Interviewer: The target is a putative quinol monooxygenase from an unclassified Rhizobium, possibly just one domain of it: MLMVTGTVRLMDGDATAFAADLDSLASAARGRPGNLFFSAEVHDGDVAGFCVVELWRDQPSLSGHLAARDTADFIKRWGEKMIADIRKYDVVNERMLIDRQD

The starting binder is a nanobody, numbered sequentially along its chain: DVQLQESGGGLVQAGGSLRLSCAASGSTFSNHDVGWWRQAPGKEREFVARILLGEFEILADSVKGRFTISIDSAENTLALQMNRLKPEDTAVYYCFAGRKDEYWGQGTQVTVSS

Predicted starting complex, target first:
């Protein structure tokens, strides 16, 4: 299972259009094979950092998302002005947040 | 702290070539979104080329097919190969590395004579 998390922000440009496109990409990603979770949170109407959290079943599922046309179109439109600090992690041993005491 | 230093600027005739280089200390280029911007006298700084998410090479429309961006991980340098230079390419060229913070070089002058 893969966790993808980090931040993305605009250096300059139309923050409203960026947020709308990112929301559309997140919505499409949630419908993709192997997506387990996708969240992209934008701050109120201004150029700010966006927090991204994703869970993917496996590398082929994540690779399918990264190769998708809408992902490519997003990068083509925004890649000039976007700063991204996004990392991928292998995650294991999913369990309840709090261990039960006996 | 990341420190960036550009080199390779100079005077060149239109149609010529230059290769800009940027050396980083304090971190590696492979851990940052990296690129080149430029600023001509009396104009705003404009995008030239970058490598996004360590993979996606993005070039401004005005330089596509003429400029190439690359990272040499062994030397920890960012390069911009500039071919078929035009007078419109005359500017100070700035190396950029971004992650949490944004780092800019001091700039290197490129002058293209007609």
């Amino acid at each position: 299972m893969l966790m993808v998390t980090g931040t993305v922000r605009l250096m300059d440009g139309d923050a409203t259009a960026f947020a709308a496109d990112l929301d559309s990409l997140a919505s499409a990603a949630r419908g993709r094979p192997g997506n387990l979770f996708f969240s992209a949170e934008v701050h109120d109407g201004d150029v700010a950092g966006f927090c991204v959290v994703e869970l993917w079943r496996d590398q082929p599922s994540l690779s399918g998302h990264l190769a998708a046309r809408d992902t490519a179109d997003f990068i083509k439109r925004w890649g000039e002005k976007m700063i991204a600090d996004i990392r991928k992690y292998d995650v294991v041993n999913e369990r309840m947040l709090i261990d039960r005491q006996d | 702290d990341v420190q960036l230093q550009e080199s390779g600027g100079g005077l060149v005739q239109a149609g010529g070539s230059l290769r800009l280089s940027c050396a980083a200390s304090g971190s590696t280029f492979s851990n940052h979104d990296v690129g080149w911007w430029r600023q001509a006298p009396g104009k705003e700084r404009e995008f030239v080329a970058r490598i996004l998410l360590g993979e996606f090479e993005i070039l401004a429309d005005s330089v596509k097919g003429r400029f190439t961006i690359s990272i040499d991980s062994a030397e920890n340098t960012l390069a911009l190969q500039m071919n078929r230079l035009k007078p419109e390419d005359t500017a100070v060229y700035y190396c950029f590395a971004g992650r949490k913070d944004e780092y800019w070089g001091q700039g290197t002058q490129v002058t293209v004579s007609s």

Where do they meet?

Designer: Mainly along the target's strand from Met82 to Arg87, with nearby Arg9, Met11, Ile75, Gly79 and Glu80. All three binder CDR loops and some framework residues take part. The structures and binding effects here are computed, not measured.

Interviewer: Each step modifies the incumbent, the best design so far. What comes of p.Phe96Leu with p.Arg99Leu in CDR3?

Designer: The pair is expected to reduce affinity. Leu96 loses the phenylalanine's contacts with target Met11 and Ile83. Leu99 touches target Ala84 and Asp85 but, being uncharged, cannot keep arginine's salt bridge to Asp85. Binder Asp33 and Trp37 lose their contacts too.

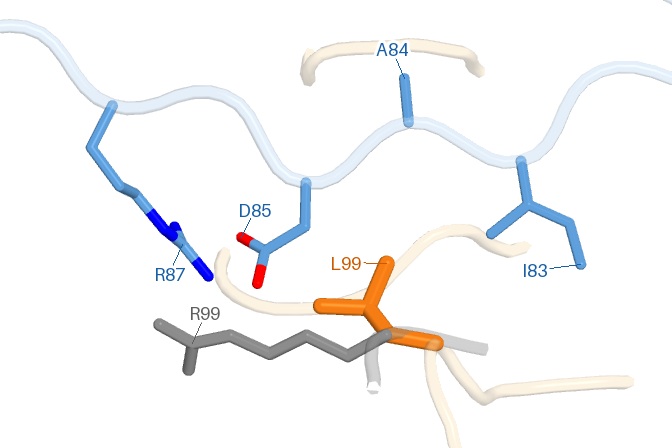
p.Arg99Leu near target Ala84, Asp85 and Arg87, with the old side chain gray, the new one orange and target residues blue. These views use one predicted model apiece and draw its polar contacts as dashes; some don't hold up in repeat predictions, and the text doesn't count them.

Interviewer: And p.Leu53Trp, p.Ile58Leu and p.Phe96Asn?

Designer: Far inferior by the score, with no reliable placement on the target. Tryptophan may crowd target Ala84 and Ile86, where Leu53 rests, and polar asparagine seems ill suited to Phe96's greasy patch.

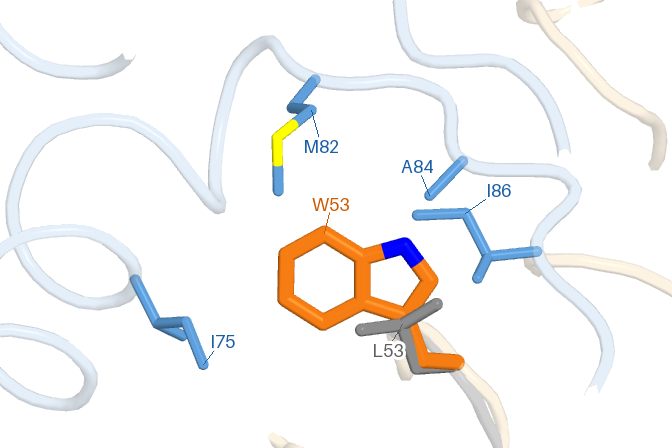
p.Leu53Trp, laid onto the earlier pose, near target Ala84 and Ile86.

Interviewer: What about p.Arg50Glu with p.Phe96Ser?

Designer: Predicted affinity drops sharply, and the binding mode becomes uncertain. Arg50, in CDR2, donates hydrogen bonds to the target backbone at Gly79, Glu80 and Met82. Glutamate cannot do that and may repel Glu80, while serine removes Phe96's ring.

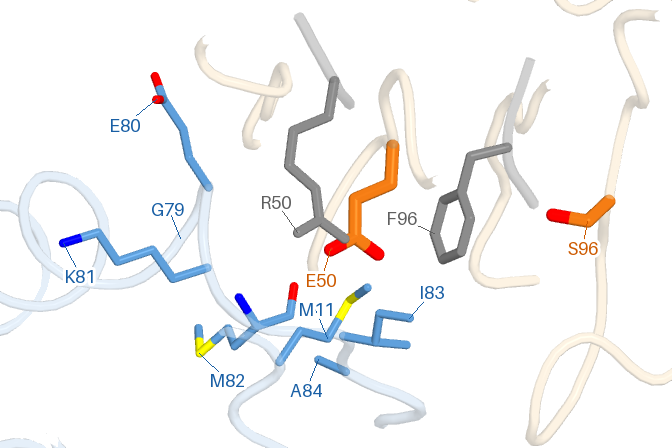
p.Arg50Glu and p.Phe96Ser with target Met11, Glu80 and Ile83.

Interviewer: How do p.Arg50Ile and p.Leu52Tyr fare?

Designer: They are much inferior by the score, and no convincing complex emerges. Isoleucine's side chain offers no hydrogen bonds, and tyrosine may be too large where Leu52 meets target Met82.

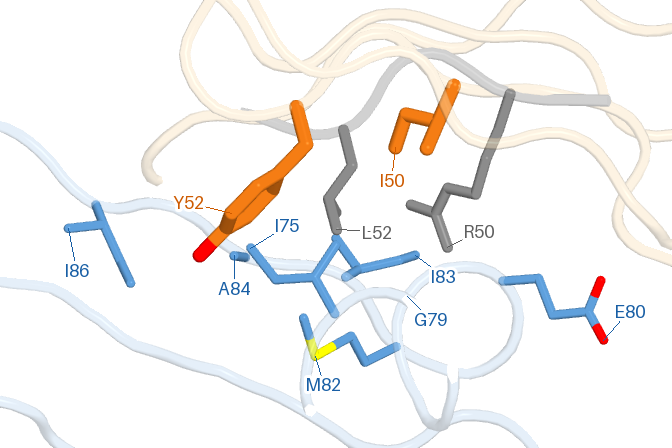
p.Leu52Tyr and p.Arg50Ile near target Gly79, Glu80 and Met82.

Interviewer: Next come p.Asp33Asn, p.Phe56Gly and p.Ile58Leu.

Designer: Expect a large reduction in affinity; the docking is unresolved. Asp33, in CDR1, hydrogen-bonds to the backbone of target Ala84, which asparagine might do less well. Glycine also strips away the ring lying against target Ile75.

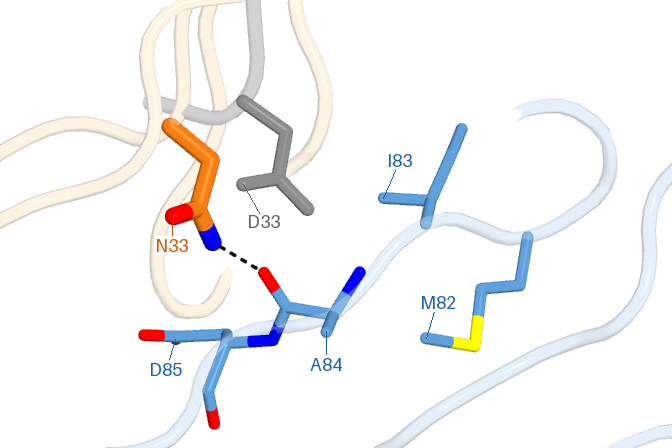
p.Asp33Asn beside target Ile83 and Ala84.

Interviewer: And p.Leu52Gln, p.Ile58Lys and p.Arg99Lys?

Designer: Far inferior by the score, without a trustworthy pose. Hydrophobic side chains against target Met82 and Gly79 become polar or charged. Lys99 keeps the charge but may miss arginine's geometry at target Asp85.

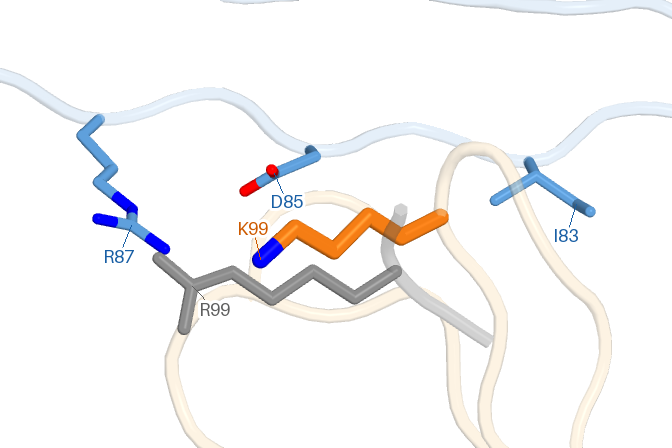
p.Arg99Lys near target Asp85 and Arg87.

Interviewer: What happens with p.Asn31Asp, p.Glu57Ile and p.Ile58Val?

Designer: This step is expected to enhance affinity and becomes the incumbent. Asp31 keeps the backbone hydrogen bond to target Arg87, and its negative charge may suit that neighbor. The smaller Val58 still rests on target Gly79, position 57 makes no lasting contact either way, and binder Leu52 leaves target Met82. The contacts don't really explain the gain.

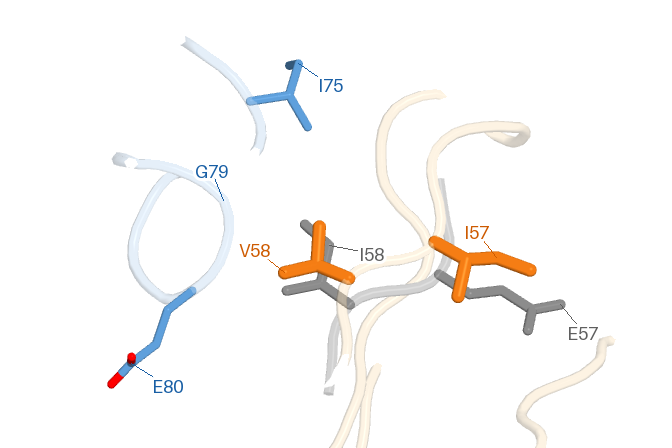
p.Ile58Val and p.Glu57Ile near target Ile75, Gly79 and Glu80.

Interviewer: From there, what of p.Asp33His, p.Arg50Phe and p.Glu102Asn?

Designer: The variant is much inferior by the score and cannot be placed with confidence. Rings replace both side chains that bond to the target's backbone, and neutral asparagine cannot form the salt bridge from CDR3's Glu102 to target Arg9.

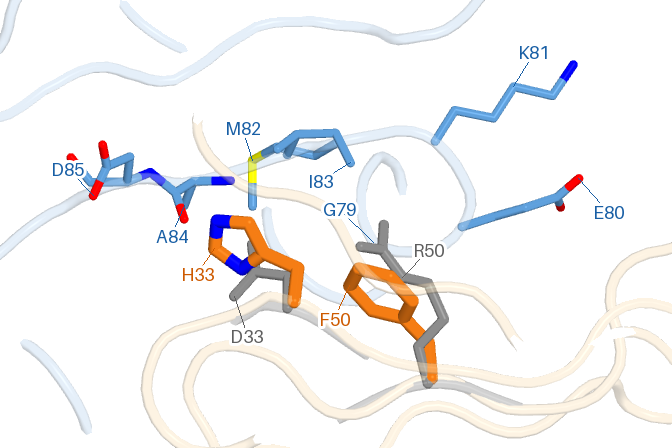
p.Arg50Phe and p.Asp33His, laid onto the earlier pose, near target Glu80, Met82 and Ala84.

Interviewer: How about p.Phe29Leu with p.Leu53Met?

Designer: Superior by the score, so both are carried forward. Position 29, in CDR1, has no steady target contact before or after. Flexible Met53 keeps target Ala84 but gives up Ile86, while binder Lys100 gains a salt bridge to target Asp85. That bridge may explain the benefit, though neither change can be credited alone.

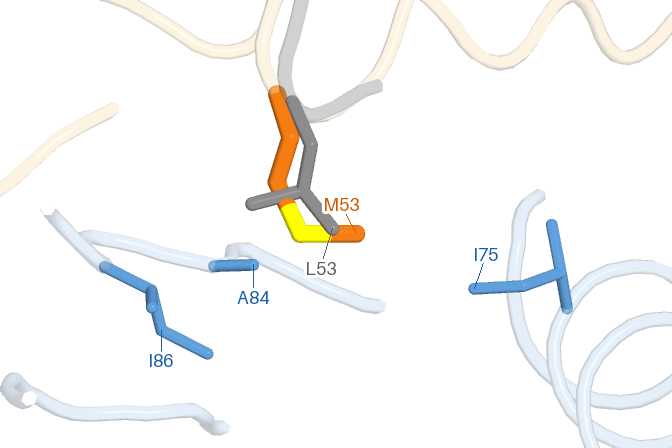
p.Leu53Met with target Ala84 and Ile86.

Interviewer: Then p.Asp33Glu, p.Gly98Arg and p.Glu102Phe?

Designer: They are expected to reduce affinity greatly. The longer Glu33 loses the hydrogen bond to target Ala84, and Phe102 forfeits the bridge to target Arg9, only grazing Ile83. Arg98 packs against Ile83 and CDR2 picks up contacts, but binder Phe96 comes off target Met11.

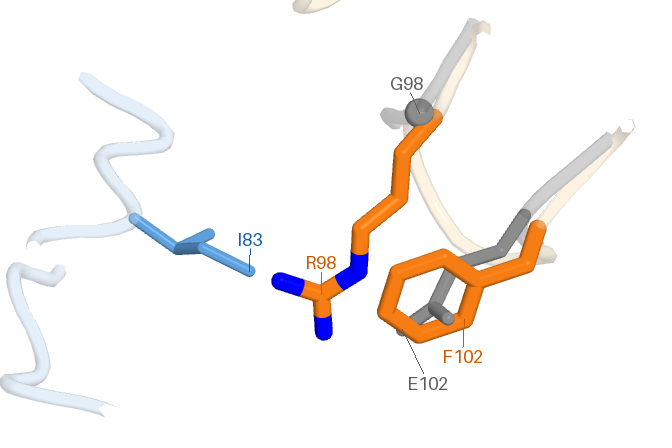
p.Glu102Phe and p.Gly98Arg near target Ile83, with the old binder laid onto the new pose.

Interviewer: And p.Asp33Glu with p.Glu102Ser?

Designer: By the score, far inferior. Glu33 touches target Ile83 and Ala84 but again lacks the hydrogen bond, suggesting that length matters as well as charge. Short, neutral Ser102 hardly reaches target Arg9 and abandons Met11 and Ile83.

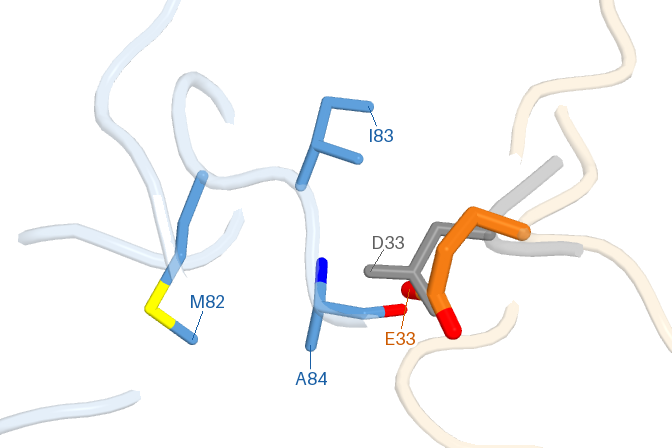
p.Asp33Glu beside target Met82, Ile83 and Ala84.

Interviewer: What do p.Asp31Asn and p.Val58Ile do?

Designer: These reversions are expected to reduce affinity. Asn31 keeps its backbone bond to target Arg87, and Ile58 adds contact with target Ile75. But binder Arg99 loses a backbone hydrogen bond to target Arg9, and Lys100 its bridge to Asp85. So at least one of Asp31 and Val58 appears to help.

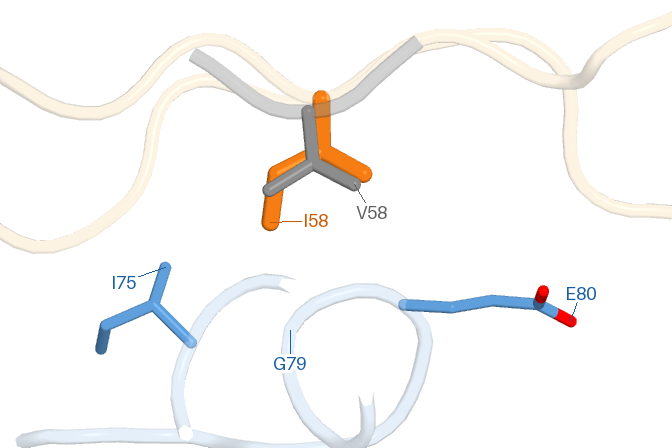
p.Val58Ile near target Ile75 and Gly79.

Interviewer: Next are p.Met53Ile, p.Val58Arg and p.Arg99Ser.

Designer: Much inferior by the score, with no dependable binding mode. Serine cannot form a salt bridge with target Asp85, arginine brings bulk and charge against target Gly79, and branched isoleucine may fit less easily at target Ala84.

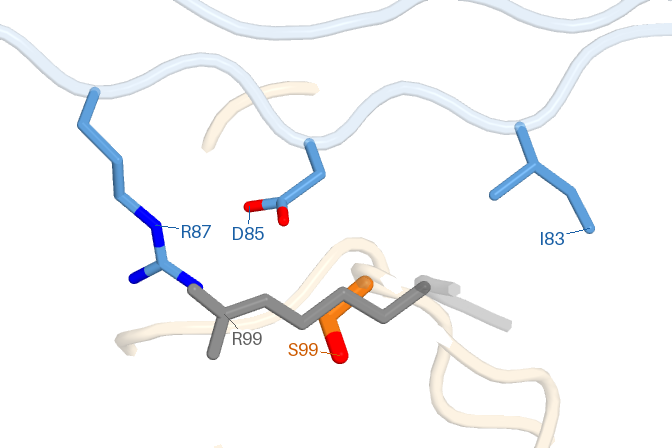
p.Arg99Ser near target Asp85 and Arg87.

Interviewer: And p.Phe56Leu with p.Gly98Phe?

Designer: A steep reduction in affinity is predicted. Leu56 keeps target Ile75 but loses Leu66, which the incumbent's ring reaches. Phe98 adds packing along target Ile83 to Asp85, yet binder Arg99 and Lys100 lose their backbone bonds to target Arg9. The bulk may displace CDR3.

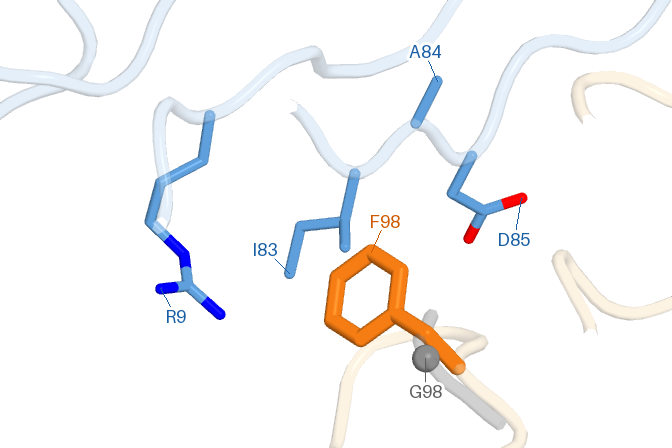
p.Gly98Phe with target Arg9, Ile83, Ala84 and Asp85.

Interviewer: What about p.Asp33Phe, p.Phe96Leu and p.Asp101Phe?

Designer: The score rates them far inferior, and the pose is in doubt. Phenylalanine cannot replace Asp33's hydrogen bond, and leucine offers less surface to target Met11 and Ile83. Asp101 only brushes target Arg9, so its part is unclear.

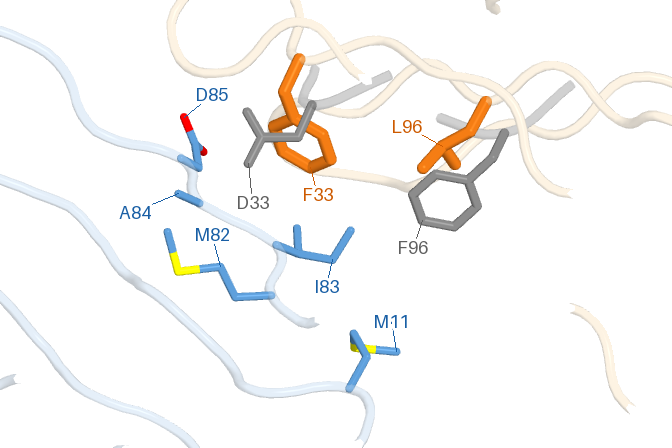
p.Asp33Phe and p.Phe96Leu near target Met11, Ile83 and Ala84.

Interviewer: How does p.Asp33Asn with p.Leu52Asn turn out?

Designer: Expected affinity falls a long way, with no clear docking. Position 33 loses its charge beside target Ala84, and a polar amide replaces the leucine that now lies on target Gly79. Either could be responsible.

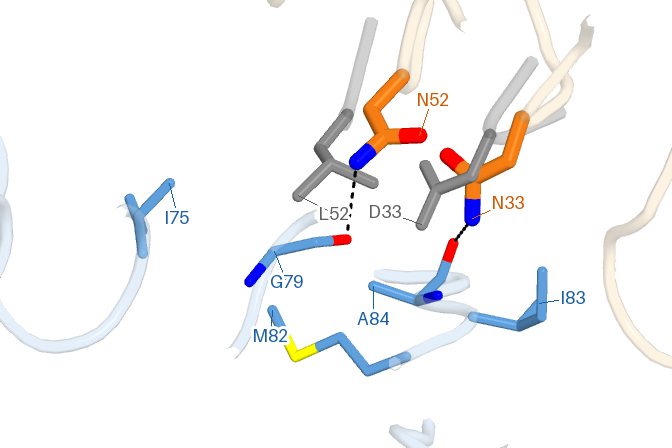
p.Asp33Asn and p.Leu52Asn near target Gly79 and Ala84.

Interviewer: And p.Asp31Gln, p.Phe56Ile and p.Phe96Tyr?

Designer: That step is far inferior by the score. Gln31 keeps the backbone bond to target Arg87 but drops the charge. Ile56 loses target Leu66, and Tyr96 keeps target Met11 but loses Ile83, perhaps because its hydroxyl suits that patch poorly. Binder Lys100's salt bridge also goes.

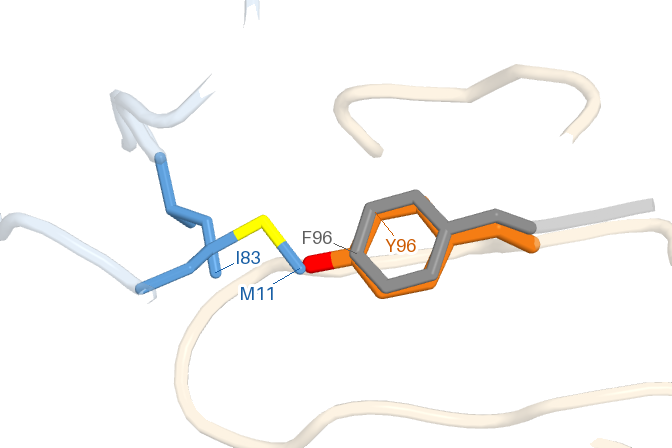
p.Phe96Tyr with target Met11 and Ile83.

Interviewer: Which design comes out best overall?

Designer: The one carrying p.Phe29Leu, p.Asn31Asp, p.Leu53Met, p.Glu57Ile and p.Ile58Val. It is far superior to the start by the score, with a confidently predicted interface.

Its sequence is: DVQLQESGGGLVQAGGSLRLSCAASGSTLSDHDVGWWRQAPGKEREFVARILMGEFIVLADSVKGRFTISIDSAENTLALQMNRLKPEDTAVYYCFAGRKDEYWGQGTQVTVSS

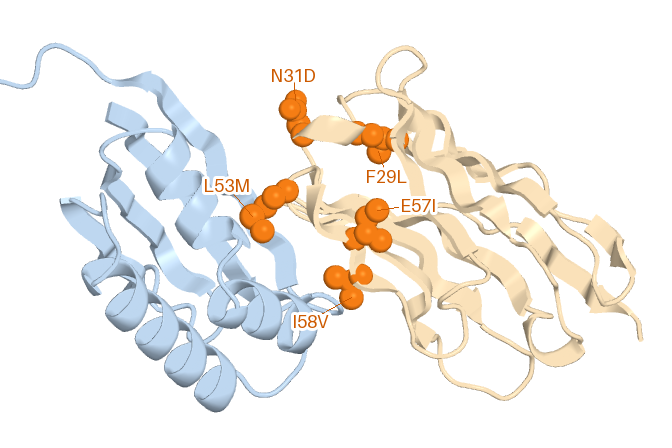
The whole final complex, with the target pale blue, the binder pale orange and side chains that differ from the start as orange spheres.

Interviewer: What does this target want from a binder?

Designer: The changes all come in groups, so each preference is an inference. The predictions favor hydrogen bonds to the target's exposed backbone, from the binder's short Asp33 to Ala84 and its long Arg50 to Gly79, Glu80 and Met82. They favor complementary charges too: binder Arg99 and Lys100 at target Asp85, Glu102 at Arg9, and possibly Asp31 near Arg87.

For packing, they favor binder Phe96 on target Met11 and Ile83, Phe56 on Leu66 and Ile75, and modest hydrophobic side chains at binder positions 52, 53 and 58. Avoid replacing Asp33 or Arg50, breaking the salt bridges, putting polar groups on the hydrophobic patches or adding bulk at binder Gly98. The predicted gains come from mostly gentle changes around an intact core.